A nanobody against the bacterial UPF0235 protein H7K38_20030

The target was UPF0235 protein H7K38_20030: MADIVVVTVKPGSRKGPLVETGPDGELTIYVREPAVDGKANAAVTRLLADHLGLPKSRVALVSGATSRQKRFRVT

The starting nanobody, numbered sequentially rather than by an antibody scheme, was: EVQLVESGGGLVQPGGSLTLSCAASGFTFSSYLMAWYRQAPGKKRELVAGILSDGYISYMDSVKGRFTISRDNAKNSVYLQMNSLRAEDTAVYYCATLGERRGTERLVWGQGTLVTVSS

Backbone model:
């Protein structure tokens, strides 16, 4: 059974590349890539996989492609 | 309600060992990714080790070969065996679970257990 991880994404940010874990348990991912043609999505996927210490093949975007809140399957 | 309670922290000398435990309740433990995070004073909380529901294990590079994560689904527990401890391992260690299945869209943390590595 795959786990679903929800993240908030801040595209086009000079703070990036950065993954923050907030005190409320929020996972926020900052990327320098703009929210254009999937560039931010690819960067977020890589950063999430790196954060969890997983190969990219275990992390896939499953919803929220055009949303700041994105859902990833972790298998 | 999801609850995670960490224990096993303490003061140890460099080179020493500790075993951390995390007792989980309020969810179907065996189906969820579990993780240990840590936070040193003035630093961001960082992932130390994770164990997926299928048993896949990951570690941050600086702890590979020294730390071992494990889970016991019969006891709803996650463990972190920490060997060859260094001063840089000093932090509050948090047990965490990830995933939307519990009706939340955020990490759930325990209260933390303090590990101090000092001579």
């Amino acid at each position: 059974m795959a786990d679903i991880v929800v993240v908030t994404v801040k595209p086009g940010s000079r703070k990036g590349p950065l993954v923050e874990t907030g005190p409320d348990g929020e996972l926020t991912i900052y990327v320098r890539e703009p929210a254009v043609d999937g560039k931010a999505n690819a960067a977020v996927t890589r950063l999430l996989a790196d954060h969890l210490g997983l190969p990219k093949s275990r992390v896939a975007l499953v919803s929220g492609a055009t949303s700041r809140q994105k859902r990833f399957r972790v298998t | 309600e999801v609850q995670l309670v960490e224990s096993g922290g303490g003061l140890v000398q460099p080179g020493g060992s500790l075993t951390l435990s995390c007792a989980a309740s309020g969810f179907t433990f065996s189906s969820y990714l579990m993780a240990w995070y840590r936070q040193a004073p003035g630093k961001k909380r960082e992932l130390v080790a994770g164990i997926l529901s299928d048993g896949y294990i990951s570690y941050m590079d600086s702890v590979k070969g020294r730390f071992t994560i494990s889970r016991d689904n019969a006891k709803n527990s996650v463990y972190l065996q920490m060997n060859s401890l260094r001063a840089e391992d000093t932090a509050v260690y948090y047990c965490a679970t990830l995933g939307e299945r519990r009706g939340t869209e955020r990490l759930v943390w325990g209260q933390g257990t303090l590990v101090t590595v000092s001579s």

All structures and binding outcomes described here were computed, and none was measured.

The first mutant combined L52→I, G99→M and L107→K. Binder L52 had rested against target L54 and R58, G99 had no steady partner, and L107 had lain on target G25, sharing a backbone hydrogen bond. The model predicted impaired binding, so the starting design remained the incumbent, or best design so far. No reliable pose emerged; a charge at position 107 may have been hard to accommodate.

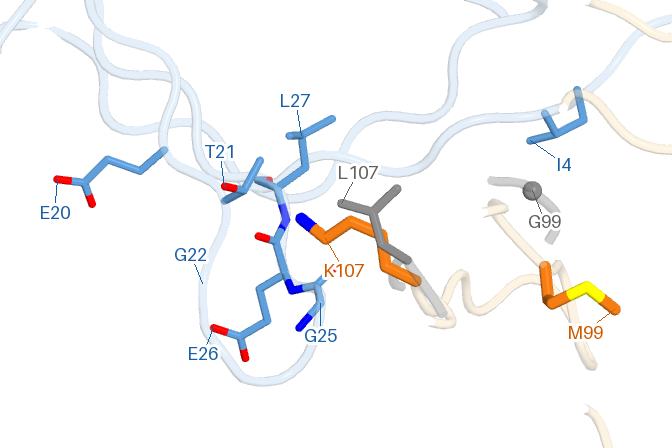
L107→K and G99→M on the earlier pose near target I4, G25 and L27, with old side chains gray, new ones orange and target residues blue. Each close-up shows one of several predicted models, with close polar atoms joined by dashes; the text counts only contacts that most of the models share.

The next substitutions were S31→K, S58→N and G99→R. Binder S31 had grazed target D3, while S58 had hydrogen-bonded to the backbone of target L52 and sat against G53. Predicted binding was judged worse than the incumbent's. The binder could not be placed with confidence, possibly because three small residues had all grown.

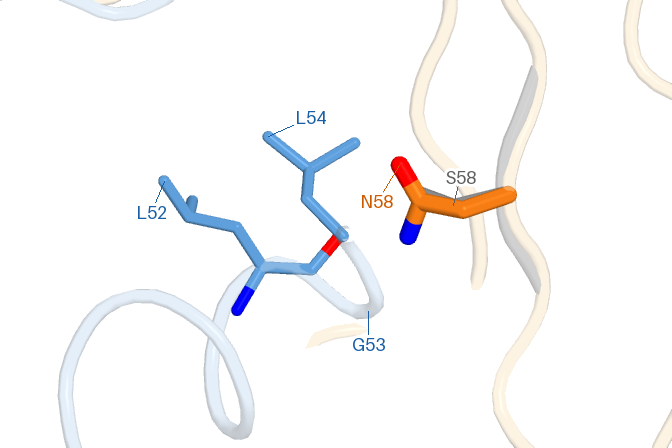
S58→N on the earlier pose, beside target L52, G53 and L54.

Y56→L, L98→V and L107→K altered three packing residues, which had covered target L54, P55 and R58, target V5, and target G25, respectively. In the model, they rendered the binder less sticky. Its position was uncertain, but lost nonpolar contact was a plausible cause.

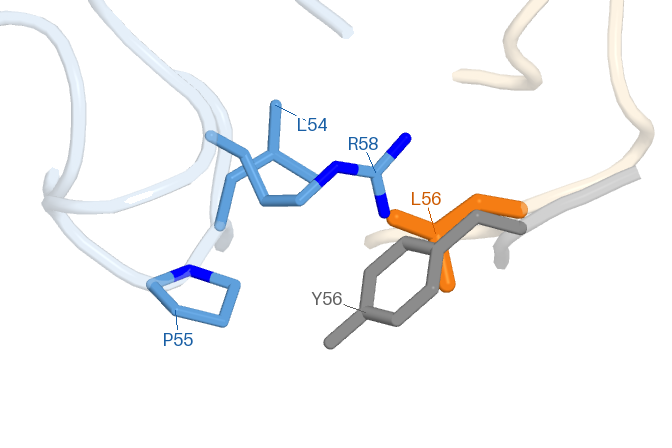
Y56→L beside target L54, P55 and R58.

L52→W, D54→H and R101→Y introduced aromatic rings. Binder L52 had packed against target R58 and D54 had formed a salt bridge with it, whereas R101 had no lasting contact. The output indicated impaired binding. No convincing arrangement was found, and the rings may have crowded the CDR2 loop.

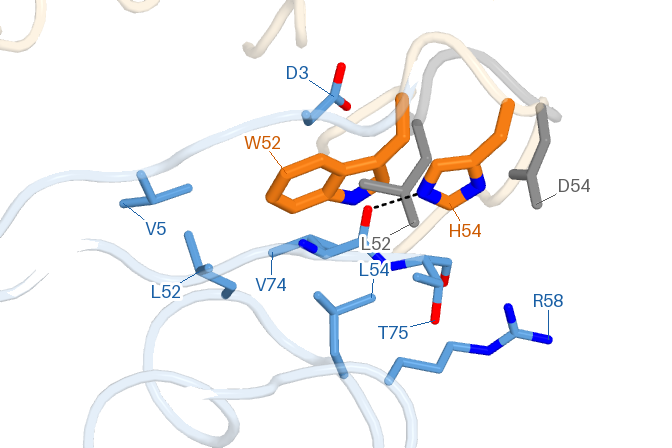
L52→W and D54→H near target L54, R58, V74 and T75.

L52→Y, D54→A and G99→V changed the same two partners of target R58, along with the unengaged CDR3 glycine. Against the incumbent, computed binding was worse. Without a dependable structure, the effects of added bulk and lost charge could not be separated.

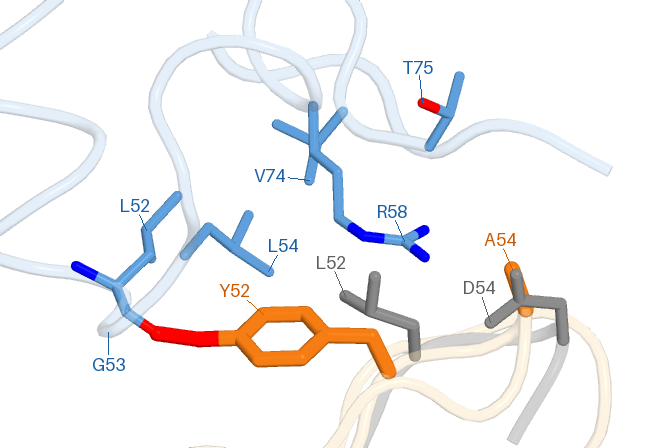
L52→Y and D54→A near target L54, R58 and V74.

S31→H, L52→Y and Y56→D replaced the serine near target D3 and both residues covering target L54. They left the binder less sticky in the prediction. The pose was unresolved, though aspartate would probably cover a nonpolar patch less well than tyrosine.

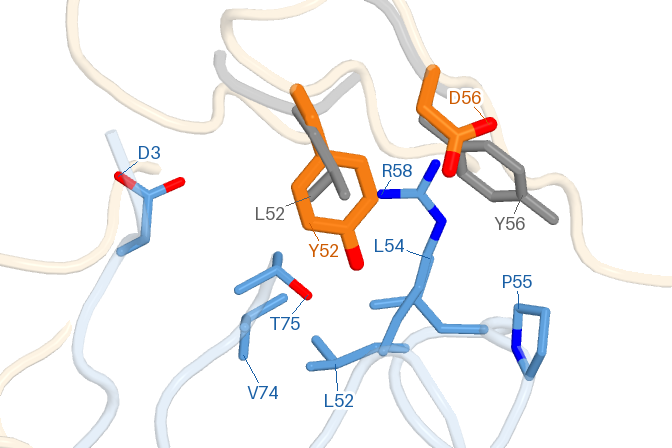
L52→Y and Y56→D on the earlier pose, near target L54, P55 and R58.

L52→S and D54→S came with E105→Y. The first two positions had faced target R58, while binder E105 had touched target V6 and paired with R71. The model returned impaired binding. It offered no trustworthy geometry, but removing two salt bridges and a packing leucine together may have cost too much.

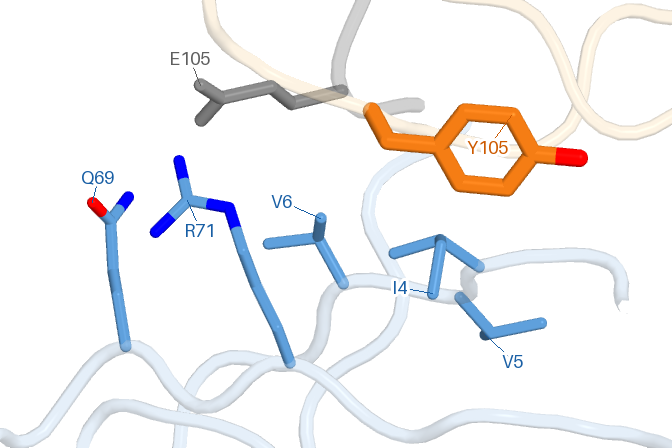
E105→Y on the earlier pose, near target V6, Q69 and R71.

S58→I, E100→I and L107→V installed branched nonpolar side chains. Binder S58 and L107 had hydrogen-bonded to the target backbone, and E100 had no steady partner. Predicted binding was judged about equivalent, and the incumbent stayed. In a shifted pose, binder I58 packed against target L52 and L54, V107 touched target G25 without the hydrogen bond, and I100 remained free. New contacts with target H51 and D3 may have offset losses that included the salt bridge to target R58.

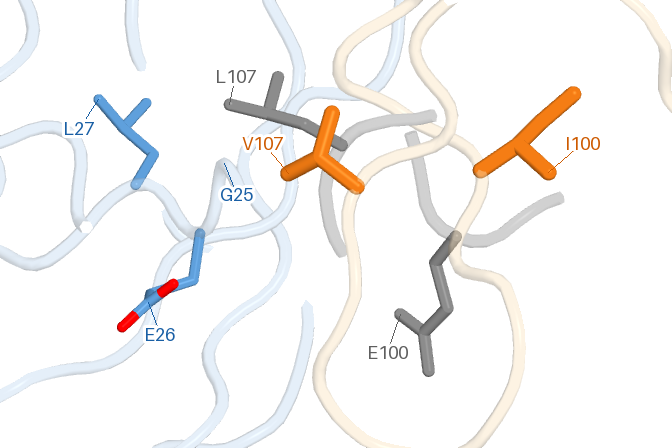
L107→V and E100→I with target G25, E26 and L27, the old binder overlaid on the new pose.

S31→K, S53→D and R106→D redistributed charge. Both serines had brushed target D3, and binder R106 had lain over target D24 and G25. The changes made the modelled binder less sticky. Its placement was unclear, but the new aspartates may have been repelled by target D3 and D24.

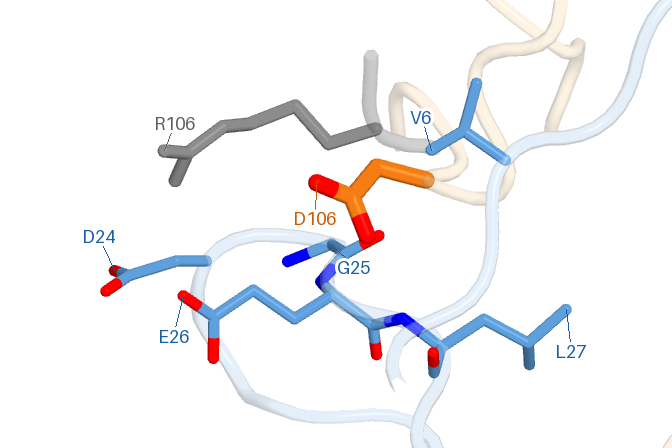
R106→D on the earlier pose, beside target D24, G25 and E26.

R101→L, R106→Y and L107→F all fell in CDR3, where R101 had been free and the other two had met the target around G25. The model predicted essentially unaltered binding, and the substitutions were not kept. Binder F107 reached target V5, G25, E26 and L27 but lacked the backbone hydrogen bond, while L101 and Y106 held no steady contact. Broader packing perhaps balanced the losses.

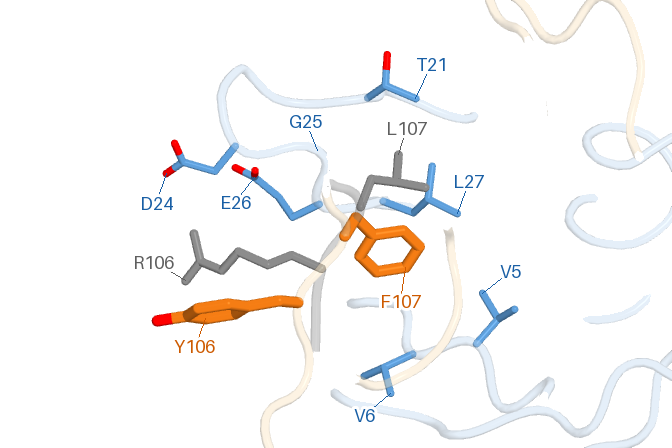
L107→F and R106→Y near target V5, D24, G25 and L27.

D54→S, E100→V and T104→D removed the acidic partner of target R58 and changed two unengaged CDR3 residues. Computed binding was judged better, and this mutant became the incumbent. Binder S54 only grazed target T75, but binder L52 now packed against it; V100 and D104 found no stable partner. The salt bridge was evidently dispensable, although these modest contact changes did not clearly explain the gain.

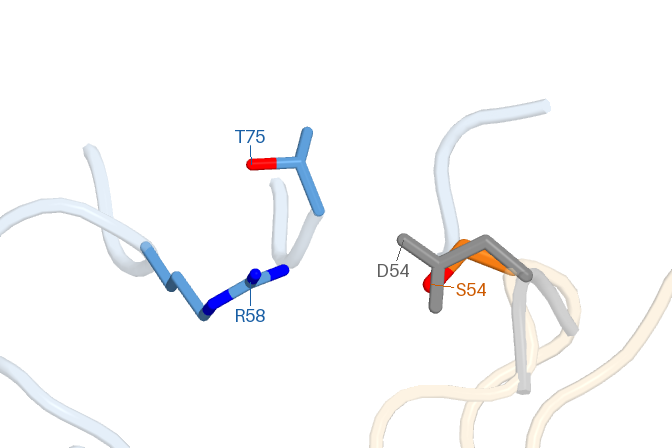
D54→S beside target R58 and T75.

Y32→R, S53→P and L98→R followed. Binder Y32 had skimmed target D3, S53 had hydrogen-bonded to target D3 and the M1 backbone, and L98 had rested on target V5. The substitutions rendered the binder far less sticky in the model. No credible pose resulted. Proline lacks serine's hydroxyl, and arginine was probably a poor neighbor for a valine.

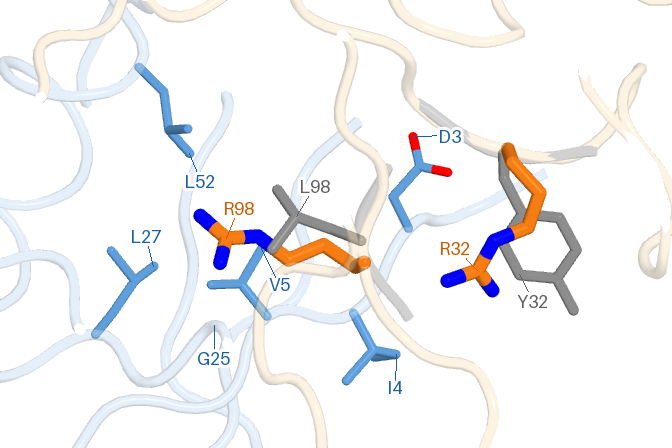
L98→R and Y32→R on the earlier pose, near target D3, V5 and L27.

Y32→P was tried with V100→E and E105→Y. Binder Y32 had lightly touched target D3, V100 had been free, and E105 had met target I4 and V6 and paired with R71. The prediction was impaired binding. The complex was too uncertain to show why, though proline may have distorted CDR1.

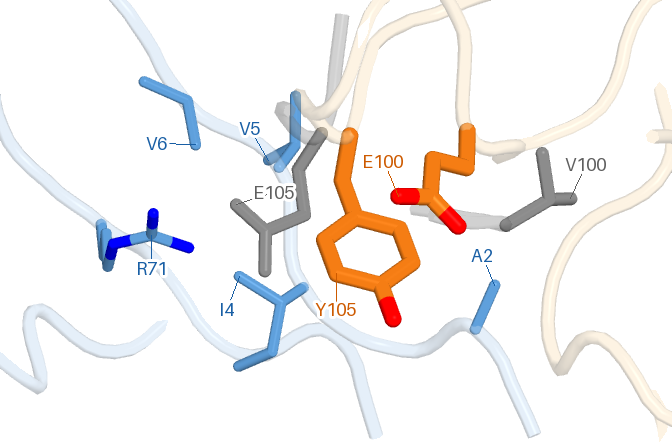
E105→Y and V100→E near target I4, V6 and R71.

L33→H was then tried with the same V100→E and E105→Y. Binder L33 had packed against target D3 and made a backbone hydrogen bond to it. Predicted binding was judged far better, and all three substitutions passed into a new incumbent. Binder H33 packed against target V74 and hydrogen-bonded to its backbone. The restored E100 formed backbone hydrogen bonds with target M1 and I4 and took over the salt bridge to R71, while Y105 lay against target V6 and Q69, hydrogen-bonding to the latter. Binder Y32 gained contact with target A2, and binder L52, S53 and L98 lost contacts with target T75, M1 and V5, respectively.

Since E100 had been idle in the starting design, and the same CDR3 pair had fared poorly alongside P32 and L33, the gain probably depended on CDR1 and CDR3 settling together.

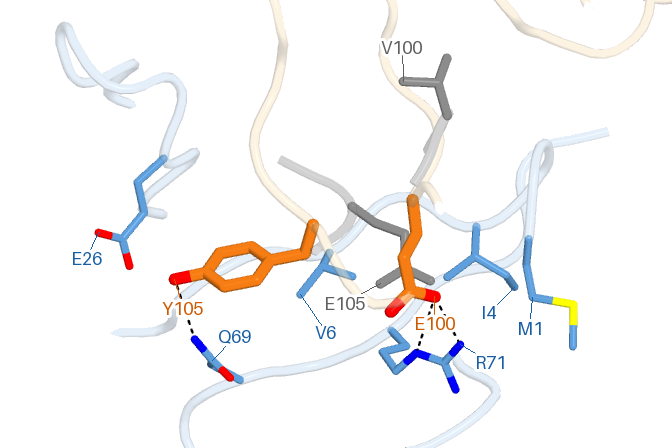
E105→Y and V100→E near target M1, I4, V6, Q69 and R71.

S31→R, H33→L and E100→P changed a serine that had grazed target A2, the histidine on target V74, and the glutamate holding target M1, I4 and R71. They made the binder far less sticky in the computation. Binder R31 touched target M1 and L33 returned to target D3, but P100 made no steady contact and Y105 lost its hydrogen bond to target Q69. Proline has neither a charge nor a backbone NH, which probably helped undo the network, although losing the histidine may have mattered too.

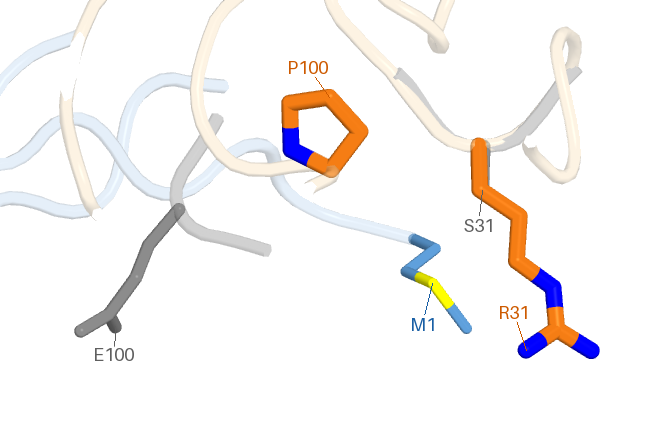
E100→P and S31→R with target M1, the old binder overlaid on the new pose.

Y32→W, R106→T and L107→P came next. Binder Y32 had touched target A2, R106 had formed a salt bridge with target D24, and L107 had covered target G25 and L27. The model reported greatly impaired binding. No pose was well supported, but threonine could not keep the ion pair, and proline may have broken the backbone hydrogen bond to target G25.

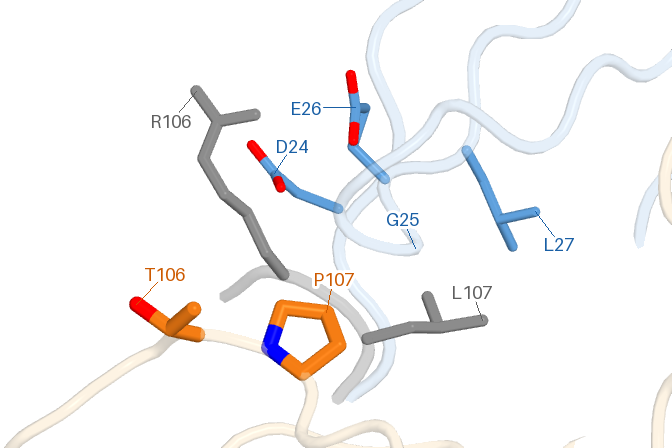
L107→P and R106→T beside target D24, G25 and L27.

Y32→V, S58→L and L107→T replaced the ring on target A2 and the residues bonded to the target backbone at L52 and G25. Modelled binding was judged far worse than the incumbent's. The new contacts could not be established. Reduced packing at binder positions 32 and 107 may have contributed, and because an earlier mutant had tolerated I58, hydroxyl loss alone was a doubtful explanation.

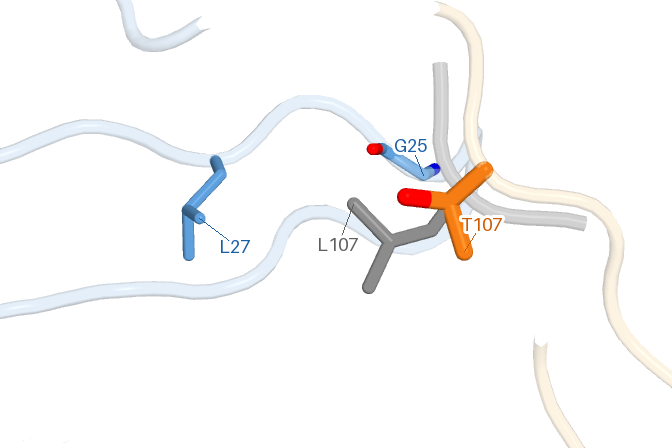
L107→T on the earlier pose, beside target G25 and L27.

S58→D, G99→Y and E100→V altered the serine against target G53, a glycine now skimming target M1, A2 and I4, and the partner of target R71. The binder was predicted to be far less sticky. Its orientation was left in doubt. Valine had been acceptable while position 100 was idle, but here it removed a salt bridge, and tyrosine may have crowded the target's N-terminus.

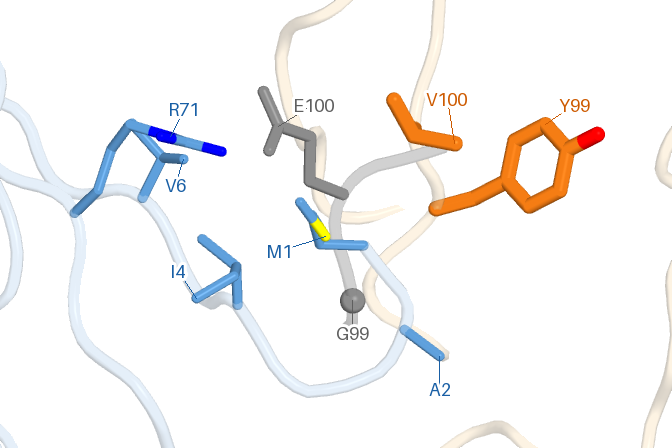
E100→V and G99→Y on the earlier pose, near target M1, A2, I4 and R71.

G99→L, E100→F and L107→K changed two residues along the target's N-terminus and the leucine on target G25 and L27. The output showed severely impaired binding. No firm structure was obtained, but likely costs were crowding, the lost pairing with target R71, and a charge beside nonpolar target L27.

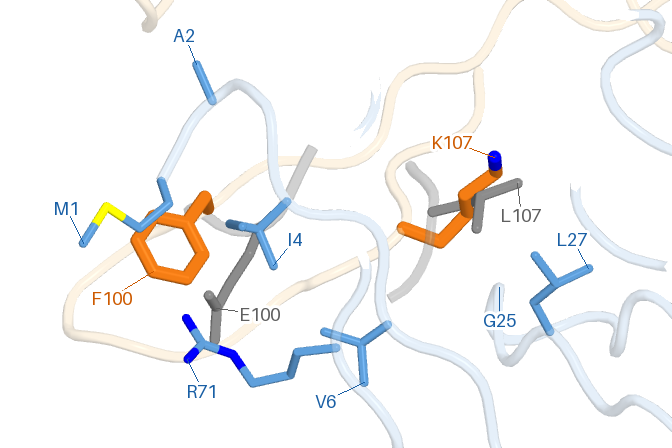
E100→F and L107→K on the earlier pose, near target I4, G25, L27 and R71.

The best design overall carried L33→H, D54→S, T104→D and E105→Y: EVQLVESGGGLVQPGGSLTLSCAASGFTFSSYHMAWYRQAPGKKRELVAGILSSGYISYMDSVKGRFTISRDNAKNSVYLQMNSLRAEDTAVYYCATLGERRGDYRLVWGQGTLVTVSS

It was predicted to bind far better than the starting nanobody, with moderate confidence in the interface.

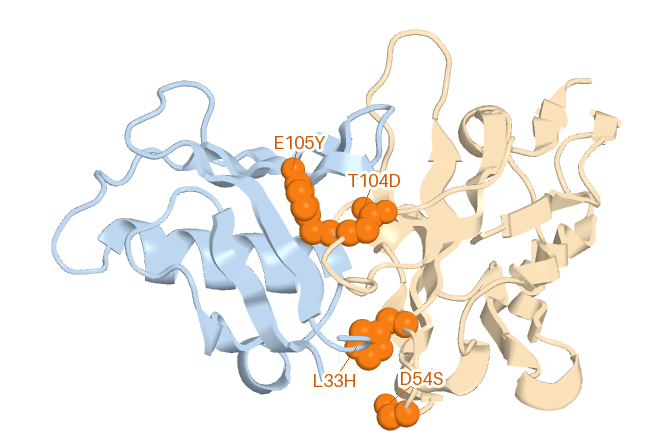
The final complex, with the target pale blue, the binder pale orange and side chains that differ from the start as orange spheres.

The predictions favored a binder that combined hydrogen bonds to the target's backbone with nearby packing and ion pairs. In CDR3, this meant glutamate at 100 for target M1, I4 and R71, tyrosine at 105 for target V6 and Q69, arginine at 106 for target D24, and a nonpolar residue at 107 for target G25 and L27. In CDR1, Y32 met target A2 and H33 met target V74. Binder L52 and Y56 covered the patch around target L54, S58 bonded to the adjacent backbone, and framework Y37, L47 and W109 rested on target H51, L52 and T21, respectively. Binder position 54 did not need an acid.

The predictions disfavored every mutant that replaced binder L52, Y56 or G99, put lysine or threonine at 107, or introduced proline into a binding loop. Once E100 was engaged, every mutant lacking it fared far worse. Because substitutions always came in groups, these preferences applied to combinations, with H33, E100 and Y105 favored as a set.